Interviewer: What chemical problem does this site pose?

Designer: The target, a response regulatory domain-containing protein from Bacteroidota, presents a mostly helical surface where hydrophobic side chains lie among charged ones. A binder has to cover the former while leaving the latter with partners or water. None of these binders has been made or tested, so all structures and outcomes are predictions.

Interviewer: The target sequence is: MTLSSYRVLIVDDNPTFAKALTMLIRSVLGAKLSVLDVATNGKEAIEKALKDERYNVIFMDVNMPEMDGIAATQIINRSLYRDTKIIAVSFLKDINTVKAMLESGAENFLYKDKLTIESIEKVFDISNKFEEKPL

The starting nanobody is: QVQLQESGGGLVQAGGSLRLSCAASGTDISSYHNGWYRQAPGKEREFVATIISNDVIVYADSVKGRFTISRDNAKNTVYLQMNSLKPEDTAVYYCAVLKPLSPRDDYWGQGTQVTVSS

The predicted pose of the binder on its target:
């Protein structure tokens, strides 16, 4: 059974990208989107993610000043919120970055320059998509 | 070979203060993310505070303004100063040391009990 509503957090220090991703998520989820929040750094991401009202999905940028997405994902994952899906997003295609994000607890890794309606649909399991993890 | 030993817990009245210590051996904590977590009876373990390897600090909303995390690299020790304690702060407090870029190498202490009476 798919969720009837979603609470989504976007973590990115680039406001243009955050706005573009917001538009894609609204297009895919429509009325199913209950909450969409934006955090602009890893510290804010942890503070928002660990409040009592949890997010179902977090889109986590990897490269951010002060606290990067790897550290933020690691800390959030150690707080035992297994019902929250963390999706890494990055312009970087480096294999070590992908590995570090997945090992920190990200469920998947998406490249920012290849995001589509279809890739966002897969995150929310709207088109009978299967969960995938890169090798 | 890495060992973490928490100390400084105990019984305290609401509004009181405690200082927790986590002494580490077998590794140098200055290169790691250092954190405090707590677990109340019948509840999941929850995040309290972290100081990461570049000294950025994050607190849970429930403790912000009341708790202060710090570390003393010369003593290889992490501290949690807990002020204005409330009964809902009652829990076992765990020290954690998390390796950057190798997150499977987590180290945890055995925990120290903090009990706040009303």

Numbering each chain sequentially, without an antibody scheme, how do they meet?

Designer: The binder's CDR2 loop and framework Phe47 cover target Ile46, Leu50, Met67 and Ile75. Binder Asp61 and Lys64 pair with target Lys51 and Glu47, while CDR3 lies against target Gln74 and Arg78.

Interviewer: Would you expect Pro103→Ile, Arg104→Lys and Asp106→Ala, in the binder's CDR3, to destabilise the complex?

Designer: Yes, it is likely much less stable. Before the edits, Pro103 rests on target Gln74, Glu103 and Ser104, Arg104 makes little contact, and Asp106 forms a salt bridge with target Arg78. Alanine cannot keep that bridge, but no reliable bound structure emerges to show which edit matters.

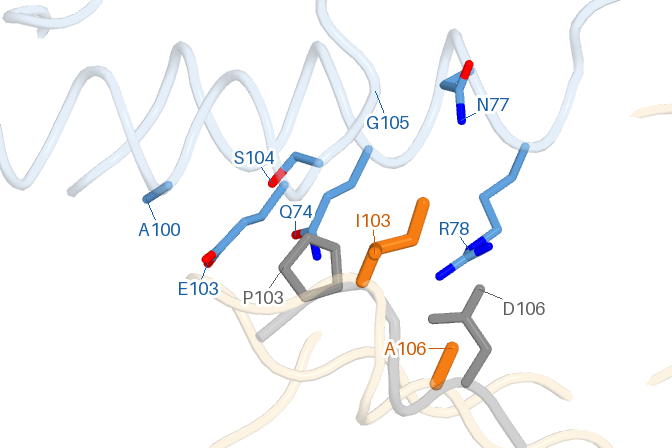
Pro103→Ile and Asp106→Ala near target Gln74, Arg78 and Glu103, with old side chains gray, new ones orange and target residues blue. The close-ups each come from a single predicted structure, whose polar contacts are dashed; the description keeps to bonds found in a majority of the models.

Interviewer: Would Thr50→Val and Asp55→Gly, in CDR2, disrupt binding?

Designer: No, they greatly enhance predicted binding, giving the best design so far. Valine still meets target Ile75, with a methyl replacing threonine's hydroxyl, which plausibly suits that hydrophobic neighbour. Position 55 has no stable contact either way, though glycine might ease the turn. Binder Tyr37 and Phe47 gain hydrogen bonds to target Ile75 and Ser79. Neither edit can claim sole credit.

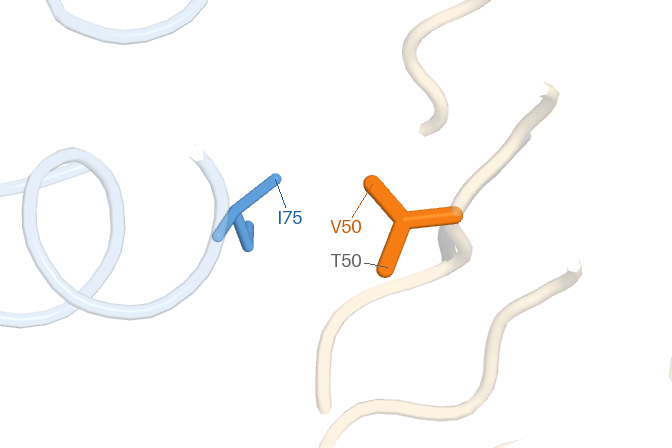
Thr50→Val beside target Ile75.

Interviewer: Do Lys99→Glu and Asp106→Tyr, in CDR3, cost us anything?

Designer: Yes, a great deal of predicted binding. Position 99 loses its backbone hydrogen bond to target Gln74, and tyrosine lies against target Arg78 without aspartate's complementary charge. The new bonds from binder Tyr37 and Phe47 also disappear.

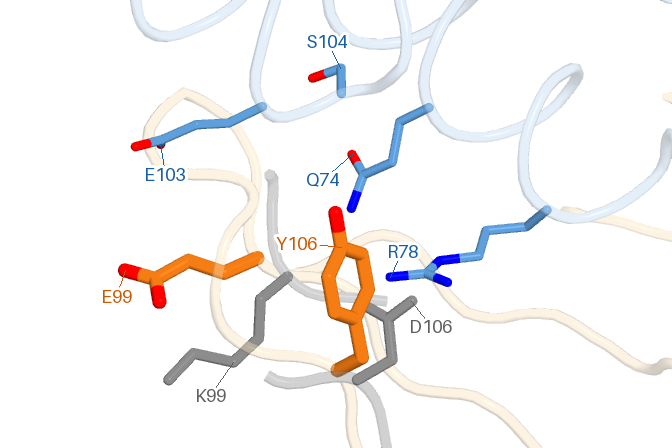
Asp106→Tyr and Lys99→Glu near target Gln74 and Arg78.

Interviewer: Would you expect Val58→Met, Lys99→His and Asp106→Ser to destabilise the complex?

Designer: Yes, it is likely destabilised. In CDR2, methionine keeps valine's contacts with target Lys43 and Ile46 and adds Glu47 and Met67. Histidine preserves the backbone bond to target Gln74. Serine gives up the salt bridge to target Arg78, a plausible cause that this round doesn't isolate.

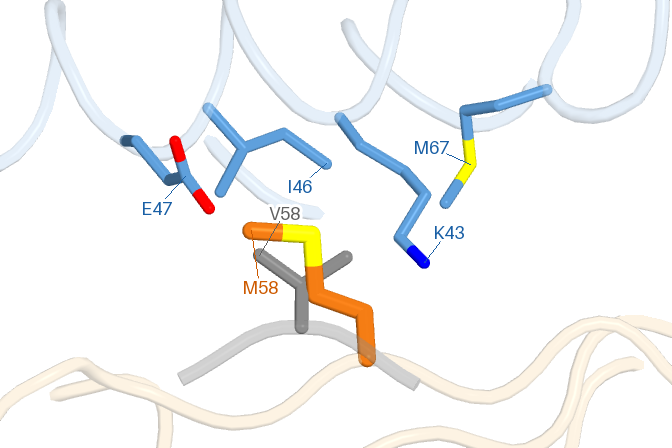
Val58→Met among target Lys43, Ile46, Glu47 and Met67.

Interviewer: Would Val50→Leu, Lys99→Leu and Pro103→Ala disrupt binding?

Designer: Yes, predicted binding is severely disrupted. The original residues meet target Ile75, Gln74 and Arg78 respectively, but the edited binder cannot be placed with confidence. Leucine might crowd position 50, or losing proline might loosen CDR3.

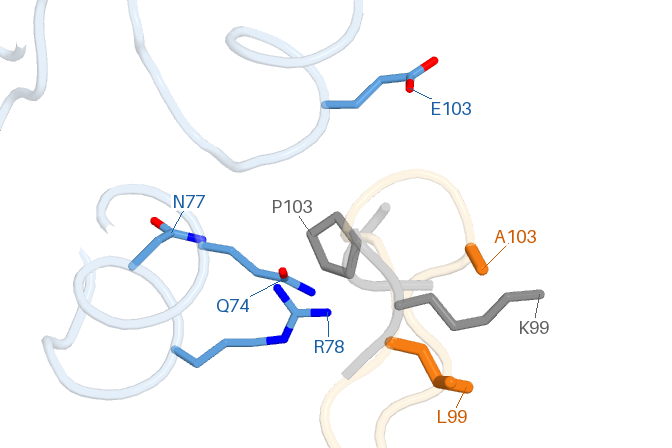
Lys99→Leu and Pro103→Ala near target Gln74 and Arg78.

Interviewer: Does Leu98→Phe alone cost us anything?

Designer: No, predicted binding holds about level. This CDR3 leucine touches target Arg78, and the larger ring reaches Gln74 as well. The extra contact brings no clear benefit, so the best design so far keeps leucine.

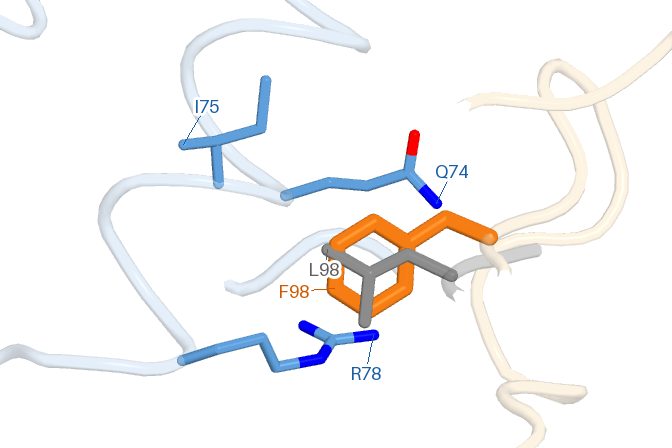
Leu98→Phe beside target Gln74, Ile75 and Arg78.

Interviewer: Would you expect His33→Ser and Val58→Ala to destabilise the complex?

Designer: Yes, likely by a lot. In CDR1, serine hydrogen-bonds to target Gln74, which histidine only grazes. But alanine keeps just target Ile46, losing Lys43, and the bonds from binder Tyr37 and Phe47 vanish. Shrinking two side chains may leave the interface underfilled.

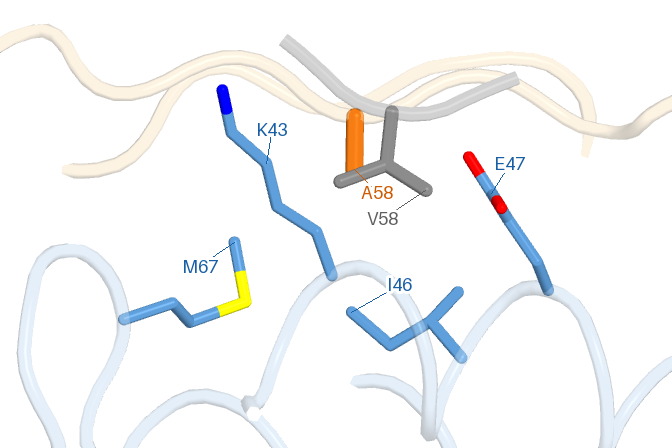
Val58→Ala near target Lys43 and Ile46.

Interviewer: Would Asn54→Asp, Leu101→Phe and Pro103→Leu disrupt binding?

Designer: Yes, binding is predicted to weaken. CDR3 gains contacts: position 101 shifts from target Ala100 to Ile70 and Gln74, and Leu103 spreads beyond target Arg78 to Asn77 and the loop around Ser104. In CDR2, however, Asn54's hydrogen bond to the backbone of target Glu66 goes. Aspartate lacks the amide donor and may be repelled by that glutamate.

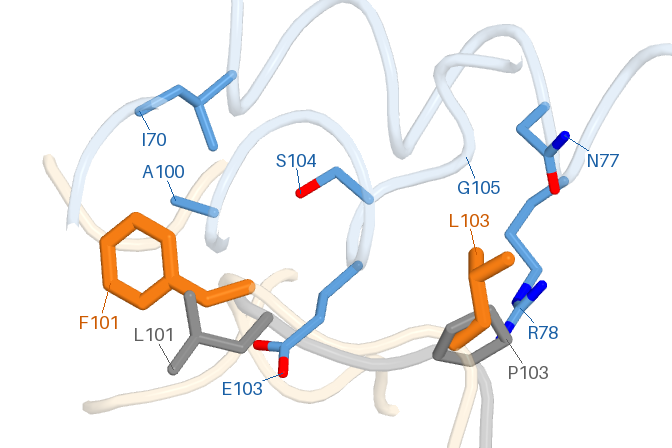
Pro103→Leu and Leu101→Phe near target Ile70, Arg78 and Ser104.

Interviewer: Does Pro100→Ile, in CDR3, cost us anything?

Designer: Yes, predicted binding drops. Proline's backbone hydrogen-bonds to target Ser104, whereas isoleucine finds no lasting contact. The rigid ring probably helps hold the loop in shape.

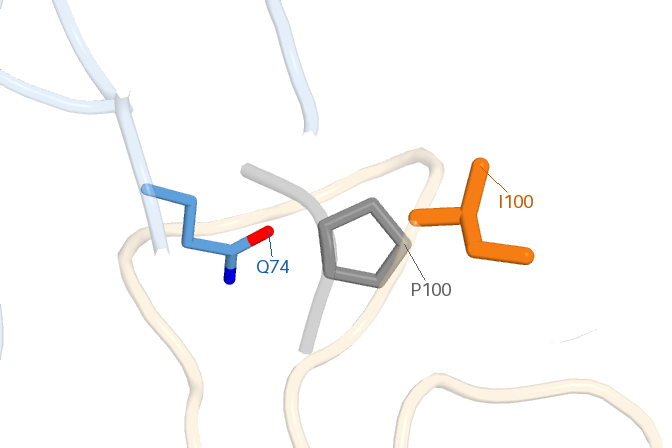
Pro100→Ile with target Gln74.

Interviewer: Would you expect Val50→Thr, Asn54→Asp and Ser102→Asn to destabilise the complex?

Designer: Yes, it is likely far less stable. Threonine returns a hydroxyl to the contact with target Ile75, and aspartate again loses the bond to target Glu66. CDR3 position 102 hardly engages in either form. Three framework hydrogen bonds also go, from binder Tyr37, Arg45 and Phe47. I suspect the CDR2 edits but cannot separate them.

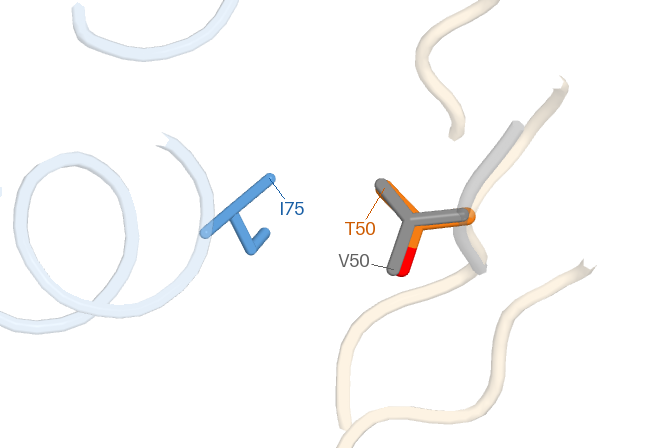
Val50→Thr beside target Ile75.

Interviewer: Would Ser31→Asn, Ile57→Thr and Leu98→Phe disrupt binding?

Designer: No, they enhance predicted binding, and all three join the best design so far. In CDR2, Thr57 makes a backbone hydrogen bond to target Lys43, which isoleucine only brushes. Phe98 covers target Ile75 as well as Arg78, while CDR1 position 31 stays out of steady contact. Phenylalanine alone is about neutral, so the other edits probably contribute. The same three framework bonds disappear as binder Tyr37 switches to target Ser79, suggesting they are dispensable.

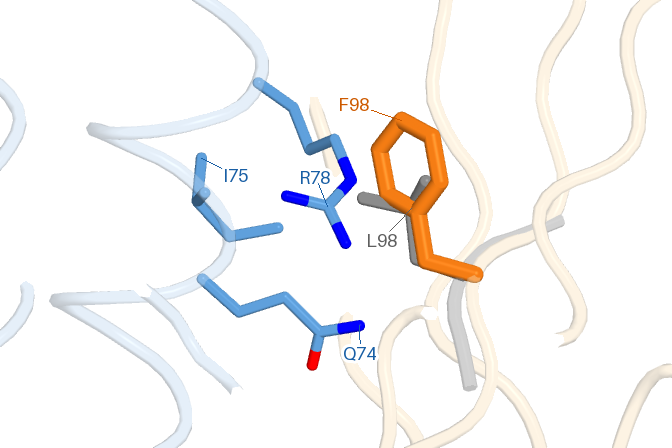
Leu98→Phe with target Gln74, Ile75 and Arg78.

Interviewer: Do Ile52→Leu, Phe98→Tyr and Leu101→Ile cost us anything?

Designer: Yes, predicted binding falls sharply. Beforehand, CDR2's Ile52 sits on target Met67, Phe98 meets target Ile75 and Arg78, and Leu101 is peripheral. Altered branching or a buried hydroxyl could be responsible, but there is no dependable bound arrangement to inspect.

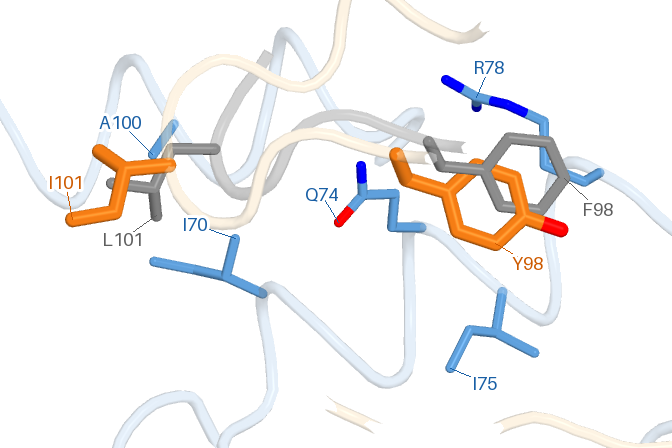
Phe98→Tyr and Leu101→Ile near target Ile70, Ile75 and Arg78.

Interviewer: Would you expect His33→Trp and Leu101→Tyr to destabilise the complex?

Designer: No, stability likely stays about the same, and neither is kept. Tryptophan extends histidine's contact with target Ile75 to Ala71 and Gln74. Tyrosine newly reaches target Asp68, Ile70 and Ala71, hydrogen-bonding to the aspartate. Losses elsewhere, including binder Phe98's contact with target Ile75, may offset these gains.

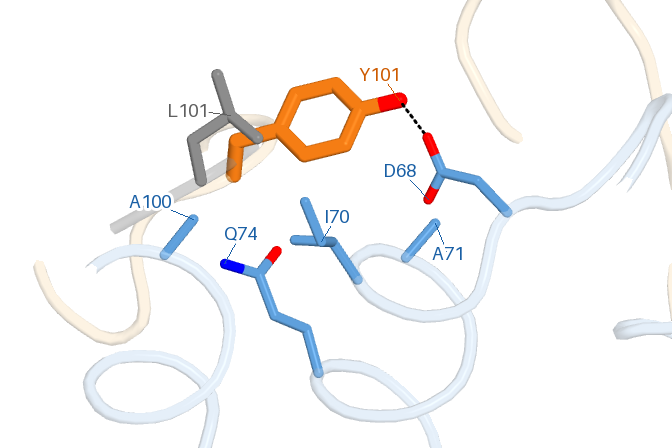
Leu101→Tyr near target Asp68, Ile70 and Ala71.

Interviewer: Would Ile52→Val, Val58→Leu and Phe98→Glu disrupt binding?

Designer: Yes, the predicted disruption is severe, leaving no trustworthy placement. The first two edits resize side chains that meet target Met67, Lys43 and Ile46. The third puts a charge where a ring covers target Ile75, which could be costly despite the nearby Arg78.

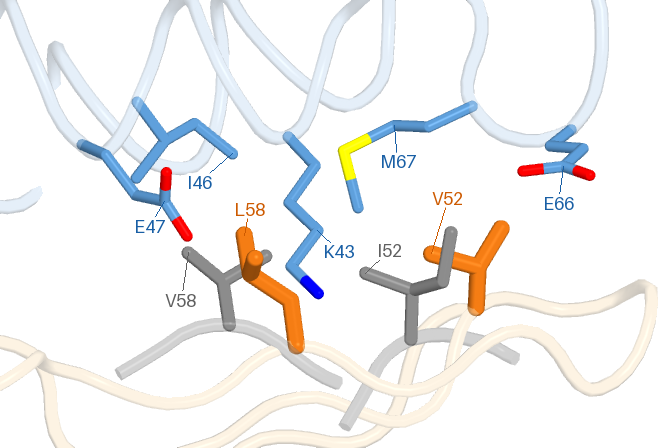
Val58→Leu and Ile52→Val near target Lys43, Ile46 and Met67.

Interviewer: Does Lys99→Ser cost us anything?

Designer: No, it gains predicted binding and is kept. Both residues make the same backbone hydrogen bond to target Gln74, so the contacts don't explain the gain.

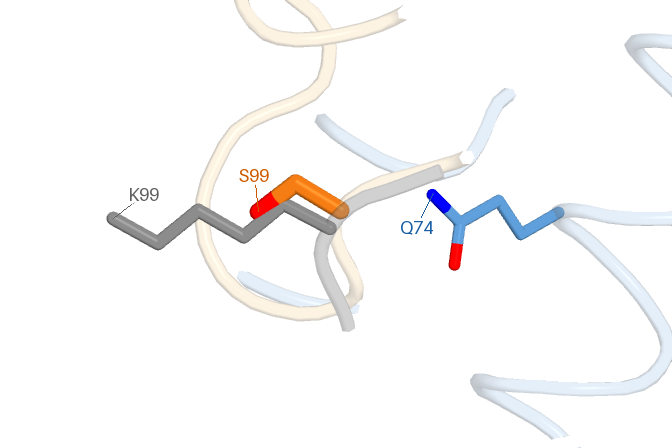
Lys99→Ser beside target Gln74.

Interviewer: Which design is best overall?

Designer: The one carrying Ser31→Asn, Thr50→Val, Asp55→Gly, Ile57→Thr, Leu98→Phe and Lys99→Ser. It is predicted to bind far better than the start, with a confidently modelled interface.

Its sequence is: QVQLQESGGGLVQAGGSLRLSCAASGTDISNYHNGWYRQAPGKEREFVAVIISNGVTVYADSVKGRFTISRDNAKNTVYLQMNSLKPEDTAVYYCAVFSPLSPRDDYWGQGTQVTVSS

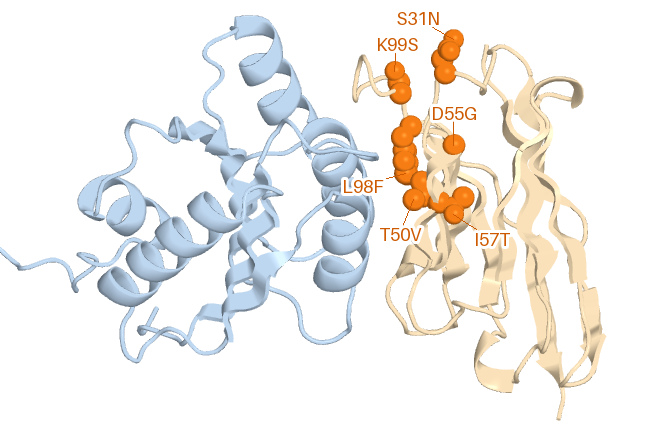
The whole final complex, with the target pale blue, the binder pale orange and side chains that differ from the start as orange spheres.

Interviewer: What does this target want from a binder?

Designer: The predictions favor a closely fitted hydrophobic centre: binder Val50 and Phe98 on target Ile75, binder Ile52 on target Met67, and binder Phe47 and Val58 around target Ile46. Around it, they favor complementary charges, with binder Asp106, Asp61 and Lys64 facing target Arg78, Lys51 and Glu47, though the latter two pairs are never varied. They also favor an amide at binder position 54, serine at 99 and proline at 100, with backbone hydrogen bonds to target Lys43 and Gln74.

They disfavor designs that remove binder Asp106 or Pro103, put acids at 54, 98 or 99, or reshape 52 and 58, although those warnings come from combined edits. Extra contacts from bulkier side chains are not enough to improve predicted binding.